Biochemist: The target is a zinc/iron-chelating domain-containing protein from Caulobacteraceae, and the starting design is an 83-residue minibinder.

Target: MGEAAQDRTCGDCGMCCKLMGVKAIDKAPHVWCGHFRKGAGCGIYAERPRACADFSCYWLRAPNLDDRWRPDRARFVLHRENDGQALVVEVDPASPDAWRRAPFYDTFKAWAARGAPRGLTLNVLVGQRGYEILPDRDVDYGVVREIPA

Starting design: MTNEELIKQTDNILRKLDSTLSKIKYDKEDEKEAKEQIERAKKVYKELKARRDELSKELDEFMRFLNLYLVYLHRVKRQNAVN

Backbone model:
Amino acid sequence: MGEAAQDRTCGDCGMCCKLMGVKAIDKAPHVWCGHFRKGAGCGIYAERPRACADFSCYWLRAPNLDDRWRPDRARFVLHRENDGQALVVEVDPASPDAWRRAPFYDTFKAWAARGAPRGLTLNVLVGQRGYEILPDRDVDYGVVREIPA
Amino acid sequence: MTNEELIKQTDNILRKLDSTLSKIKYDKEDEKEAKEQIERAKKVYKELKARRDELSKELDEFMRFLNLYLVYLHRVKRQNAVN
């Protein structure tokens, strides 16, 4: 249990306020939310839509990840999905290669190597494009919305 | 259940999900339906994963794609969350 991570706050980090689509307030994904205030954060934090309130930023709960990993600096948000089976790197499409920069990429490869024997996956989403980081290679799935019939 | 039956079941699930998640007037009943179909897709993924050593190349590729698609579905479901 990460005691220091539980005390972390978003502060003025607004990366999820950019990346997340929120249908309840007509907020499109990947554009800044009208409620985000530069230097202050979300202006309606206590009254966040369920989409935002249900989102769990991994950095907030990962004390081993220093401030380089804060989403507005890293240009991606980490989150767990599929009952913890998938760690997802949700990248700002304006910085599509952010996940490939040092020190992030080497760390992702190390995580993939530790997680693969345990059946865990490490996925990257850049807008609608999807990737999987494997210990020995990366897979580019292209646009994820296309499903084989 | 055979592997082919699992793939066909998955296709049906994903088509229902696409229909539900694309609705203009998405309500709590639609949200419940989407959650149920996502859980069904997760069961298929777990079944394929349990058979991993026996999968053909095609089924292994399908399994990996299904995993990524589940990630996408969780994002879309969250975006559509009803207050």

How does the binder sit?

Structural biologist: Mainly on its third helix. Binder Phe65, Leu68, Tyr69 and Tyr72 cover a patch around target Tyr141, Val144 and Ile147, while binder Arg75 and Arg78 pair with target Glu90 and Glu81. All structures and binding effects here are computed, not measured.

Biochemist: What does Leu68Ile/Tyr69Leu do?

Structural biologist: It gives a large predicted loss. Binder Leu68 originally nestles against target Asn123, Gly130, Tyr141 and Val144, and binder Tyr69 against Val144 and Ile147. The variant cannot be placed reliably. Both replacements are hydrophobic, so shape may matter.

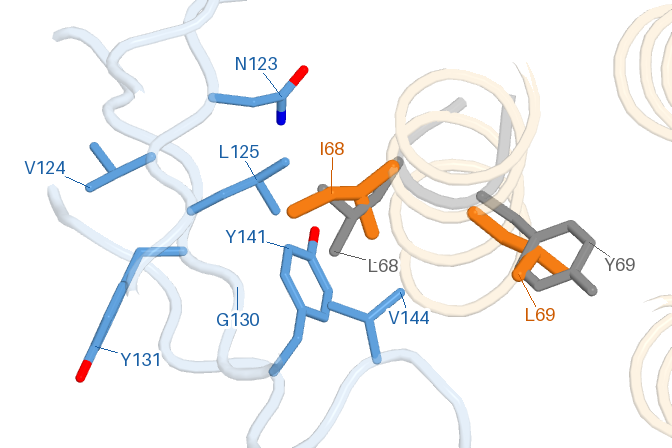
Leu68Ile/Tyr69Leu near target Asn123, Tyr141 and Val144, with old side chains gray, new ones orange and target residues blue. Dashes in these pictures mark polar contacts in a single prediction; the text counts only contacts that most of the models share.

Biochemist: And Ile24Glu/Gln79Glu?

Structural biologist: That is predicted to be very damaging. Binder Ile24, in a loop, only grazes target Lys23. Binder Gln79, on helix 3, rests on target Gly21 and shares a backbone hydrogen bond with target Lys23. No dependable arrangement emerges to show what the added charges do.

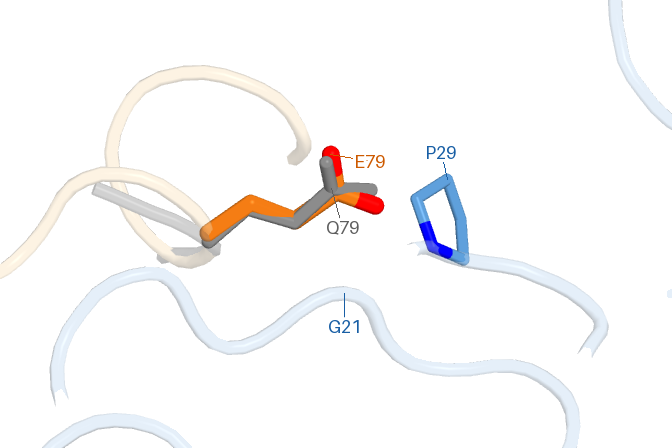
Gln79Glu beside target Gly21 and Pro29.

Biochemist: What about Leu68Phe/Asn80Ser?

Structural biologist: A predicted loss. The phenylalanine keeps target Gly130 and Tyr141 but loses Asn123 and Val144, while binder position 80 skims target Lys23 either way. The binder shifts, perhaps to accommodate the ring, and its Lys23 and Lys49 lose hydrogen bonds.

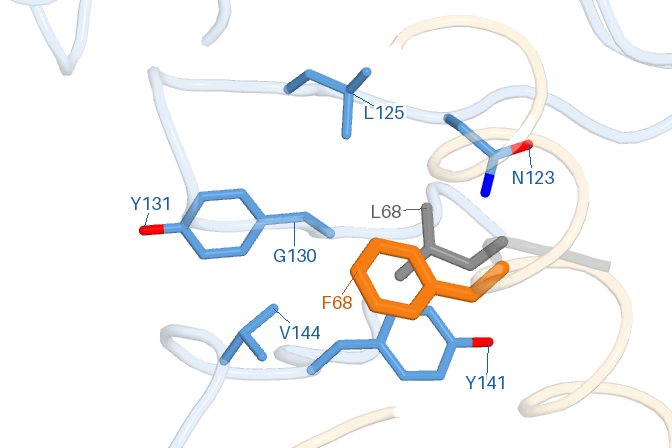
Leu68Phe among target Asn123, Gly130, Tyr141 and Val144.

Biochemist: How does Phe65Tyr/Asn83Tyr fare?

Structural biologist: It is predicted to be damaging. Binder position 65 keeps target Tyr141 but gives up Ile147 and Pro148, possibly because a hydroxyl suits that nonpolar patch poorly. At the binder's tail, position 83 leaves target Pro49, though it still bonds to the backbone of target Arg50.

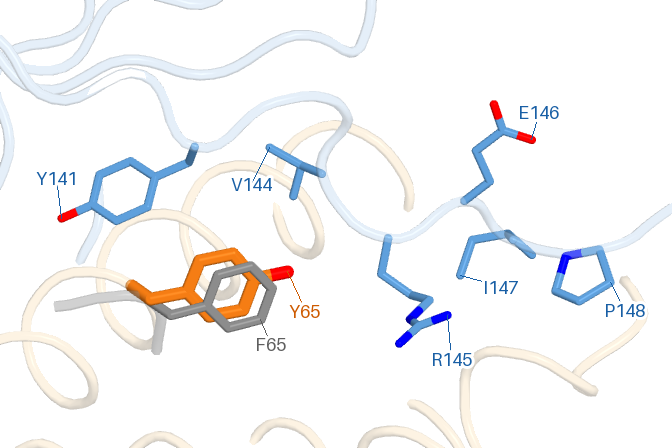
Phe65Tyr near target Tyr141, Ile147 and Pro148.

Biochemist: And Tyr45Asn/Lys49Glu, on helix 2?

Structural biologist: The predicted loss is large, with no trustworthy placement. Binder Tyr45 only brushes target Asn82 and Thr121, but binder Lys49 hydrogen-bonds to target Gln85 and the Gly119 backbone. Glutamate cannot donate such bonds, which may contribute.

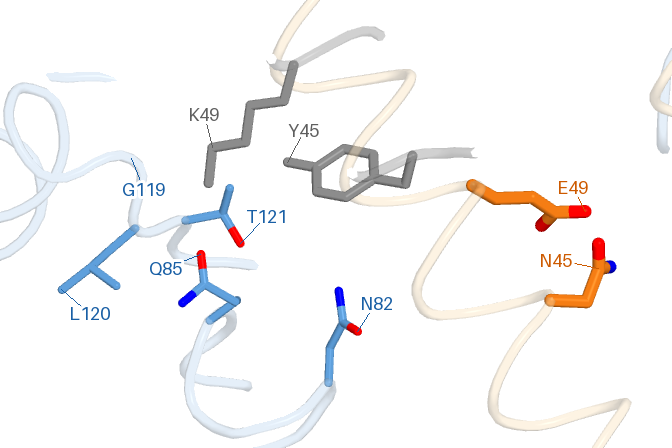
Tyr45Asn/Lys49Glu overlaid on the earlier pose, near target Asn82, Gln85 and Gly119.

Biochemist: What happens with Glu31Tyr/Lys49Met?

Structural biologist: This is predicted to be severely damaging, and the binding position is uncertain. Tyrosine cannot keep binder Glu31's salt bridge to target Arg50, nor methionine the lysine's hydrogen bonds. Either helix 2 mutation could be responsible.

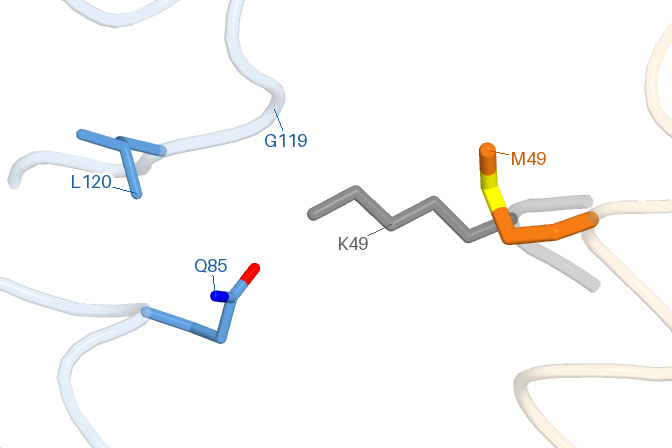
Lys49Met overlaid on the earlier pose, near target Gln85 and Gly119.

Biochemist: And Ile24Glu/Asn67Gln?

Structural biologist: A predicted gain, so this replaces the start as the working design. Binder position 24 still just grazes target Lys23. On helix 3, Asn67 bonds to target Thr121 and Asn123; the longer glutamine keeps Thr121 and trades Asn123 for Asn82 and the Gln85 backbone. That reach may help, though neither mutation is tested alone.

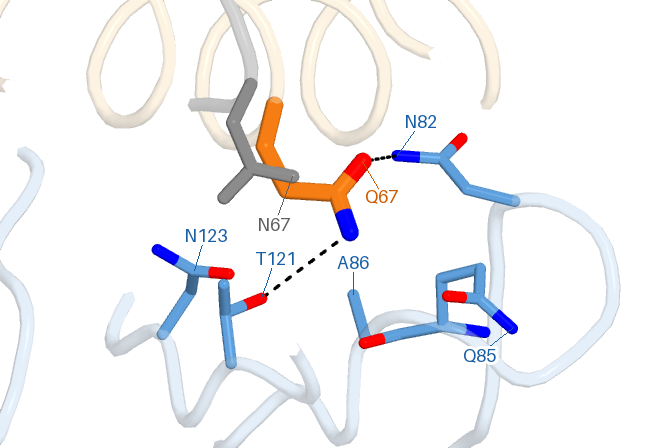
Asn67Gln among target Asn82, Gln85, Thr121 and Asn123.

Biochemist: What does Tyr69Leu/Gln79Glu do from there?

Structural biologist: It brings a large predicted loss. Binder Tyr69 lies against target Val144 and Arg145 and bonds to the latter's backbone, whereas leucine scarcely reaches Val144. Binder Glu79 retains glutamine's contacts, so these reveal no cost of its charge. Elsewhere, binder Tyr72 gains contacts while Glu31 loses its salt bridge.

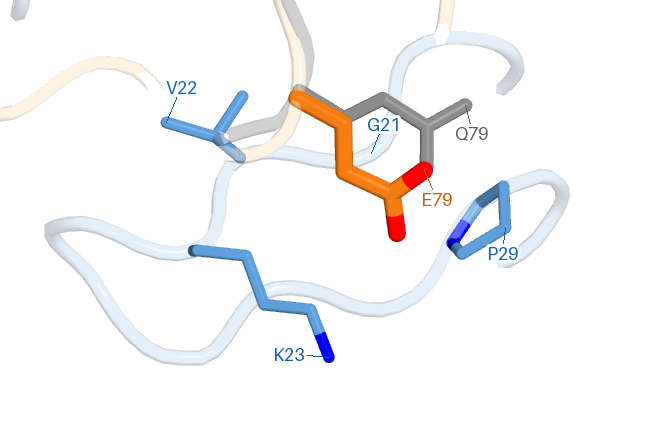
Gln79Glu beside target Gly21, Val22 and Lys23.

Biochemist: How about Glu61Phe/Gln79Glu?

Structural biologist: It is predicted to be very damaging, leaving no credible complex. Binder Glu61, on helix 3, has no stable target partner. Gln79Glu recurs in heavy losses with different companions, which suggests that an acid fits poorly near target Gly21.

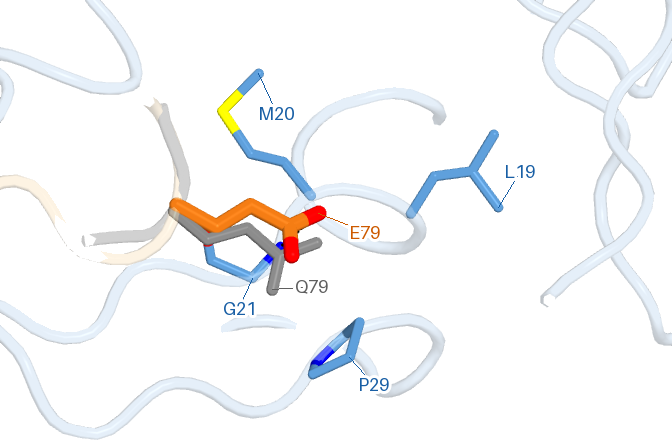
Gln79Glu near target Met20, Gly21 and Pro29.

Biochemist: And Tyr69Ser/Val71Ser?

Structural biologist: The pair is predicted to be advantageous and joins the working design. Binder Ser69 largely withdraws from target Val144 and Arg145. Binder position 71 exchanges nonpolar contact with target Val88 for a hydrogen bond to Asn123. On helix 1, binder Leu14 moves from target Ile147 to Arg145, and binder Asp18 meets Ile147. The new bond, the freed space or both could explain the gain.

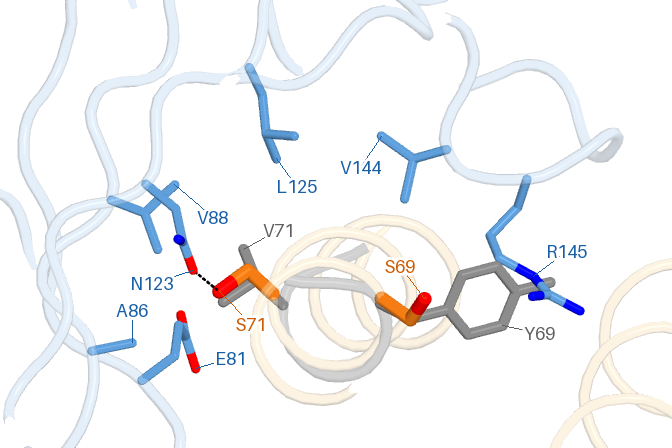
Tyr69Ser/Val71Ser near target Val88, Asn123, Val144 and Arg145.

Biochemist: What comes of Glu61Phe/Leu68Ile?

Structural biologist: A large predicted loss, without a reliable placement. Binder Glu61 only skims target Tyr141, while binder Leu68 sits between target Asn123, Gly130, Tyr141 and Val144. Isoleucine branches closer to the backbone and may fit that site or the helix less well.

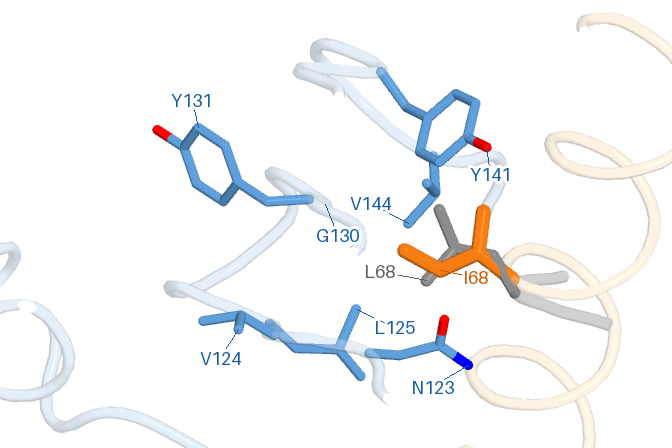
Leu68Ile among target Asn123, Gly130, Tyr141 and Val144.

Biochemist: And Gln9Lys/Ser69Leu?

Structural biologist: That is predicted to be strongly damaging, with the complex left uncertain. Binder Gln9, on helix 1, makes no lasting target contact, and binder Ser69 hardly meets target Val144 and Arg145. The contacts do not explain this result.

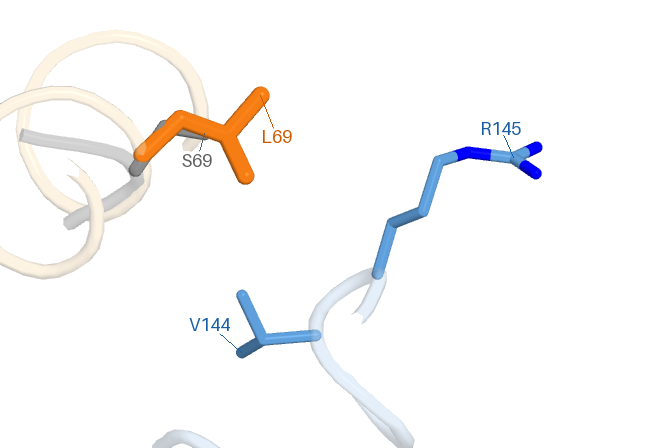
Ser69Leu beside target Val144 and Arg145.

Biochemist: How does Ser71Leu/Arg75Val fare?

Structural biologist: There is a large predicted loss and no convincing docked position. Binder Ser71 bonds to target Asn123, while binder Arg75 pairs with target Glu90 and bonds to the Gly127 and Ala149 backbones. Neither nonpolar side chain can supply those interactions, a likely reason.

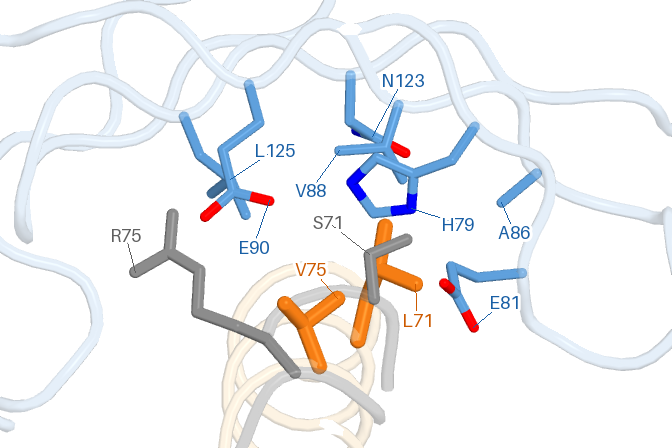
Ser71Leu/Arg75Val near target Glu90, Asn123 and Leu125.

Biochemist: What about Tyr72Ile/Arg75Gly?

Structural biologist: It is predicted to be highly damaging. Isoleucine keeps target Leu125, Val144 and Arg145, but loses the tyrosine's contacts with Gln128, Ile147 and Ala149, including backbone hydrogen bonds. Glycine retains none of the arginine's contacts, and the binder shifts. Both side chains may simply be too short.

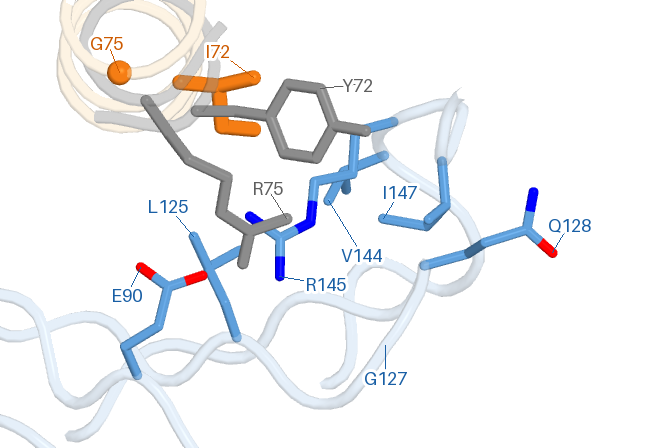
Tyr72Ile/Arg75Gly near target Glu90, Leu125, Gln128 and Ile147.

Biochemist: And Lys23Asn/Leu68Phe?

Structural biologist: The predicted loss is large, and no reliable arrangement emerges. The binder's loop residue Lys23 bonds to target Lys23 through its backbone, which asparagine could also do. Phenylalanine may crowd the leucine's site by target Gly130 and Tyr141, consistent with the earlier Leu68Phe design.

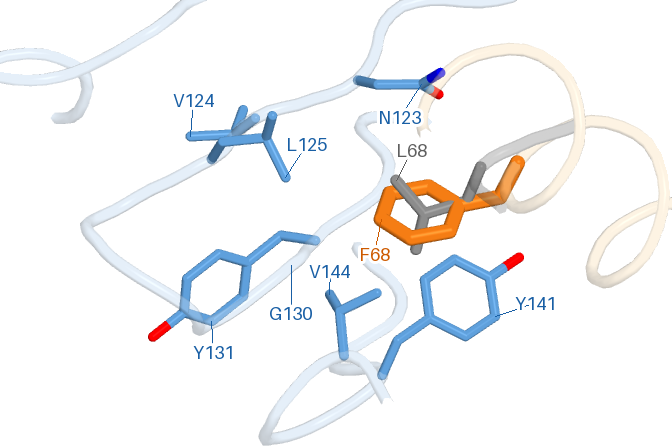
Leu68Phe beside target Asn123, Gly130 and Tyr141.

Biochemist: What does Glu24Tyr/Ser69Tyr do?

Structural biologist: It gives a large predicted loss. Binder position 24 stays at the fringe of target Lys23. The restored binder Tyr69 lies against target Val144, Arg145 and Ile147, but binder Leu14 and Asp18 lose their packing there, and Ser71 loses its hydrogen bond. The ring may displace more useful contacts, though Glu24Tyr could contribute.

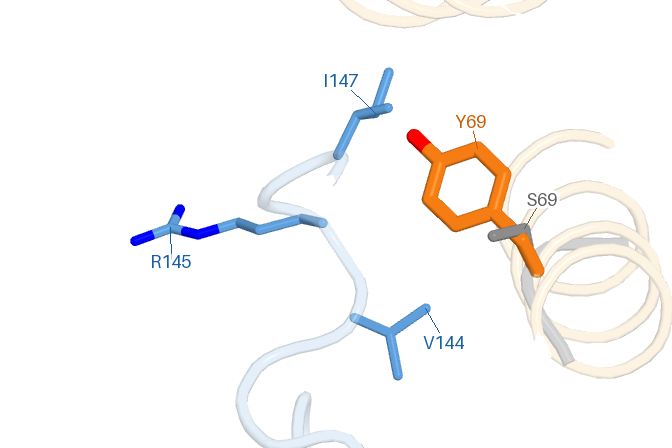
Ser69Tyr beside target Val144, Arg145 and Ile147.

Biochemist: Which design is best overall?

Structural biologist: The one carrying Ile24Glu/Asn67Gln/Tyr69Ser/Val71Ser, a large predicted gain over the start, with a confidently modelled interface.

Final design: MTNEELIKQTDNILRKLDSTLSKEKYDKEDEKEAKEQIERAKKVYKELKARRDELSKELDEFMRFLQLSLSYLHRVKRQNAVN

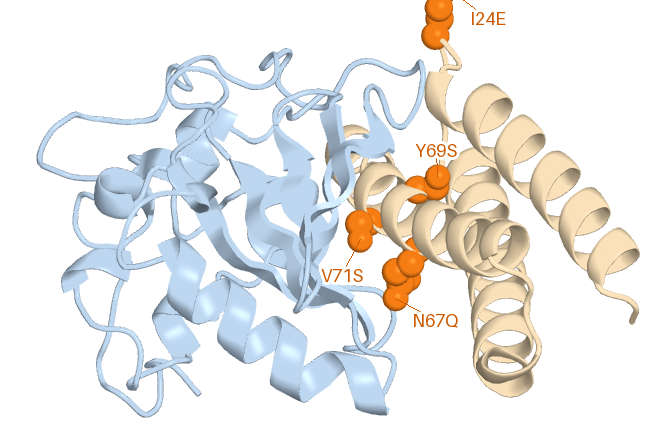
The final complex, with the target pale blue, the binder pale orange and side chains that differ from the start as orange spheres.

Biochemist: So what does this target want from a binder?

Structural biologist: The predictions favor a helix combining close hydrophobic fit with polar anchors. On the binder, that means Phe65 and Leu68 against target Tyr141, Tyr72 reaching the target's tail, and Arg75 and Arg78 facing target Glu90 and Glu81. They also favor binder Gln67 and Ser71 bonding to target Asn82 and Asn123, a small residue at binder position 69, and support from Glu31 and Lys49 on helix 2.

They argue against reshaping binder Leu68, enlarging Ser69, putting an acid at 79, or stripping the polar groups from Lys49, Tyr72 and Arg75. Because the mutations come in pairs, each single-position preference remains an inference.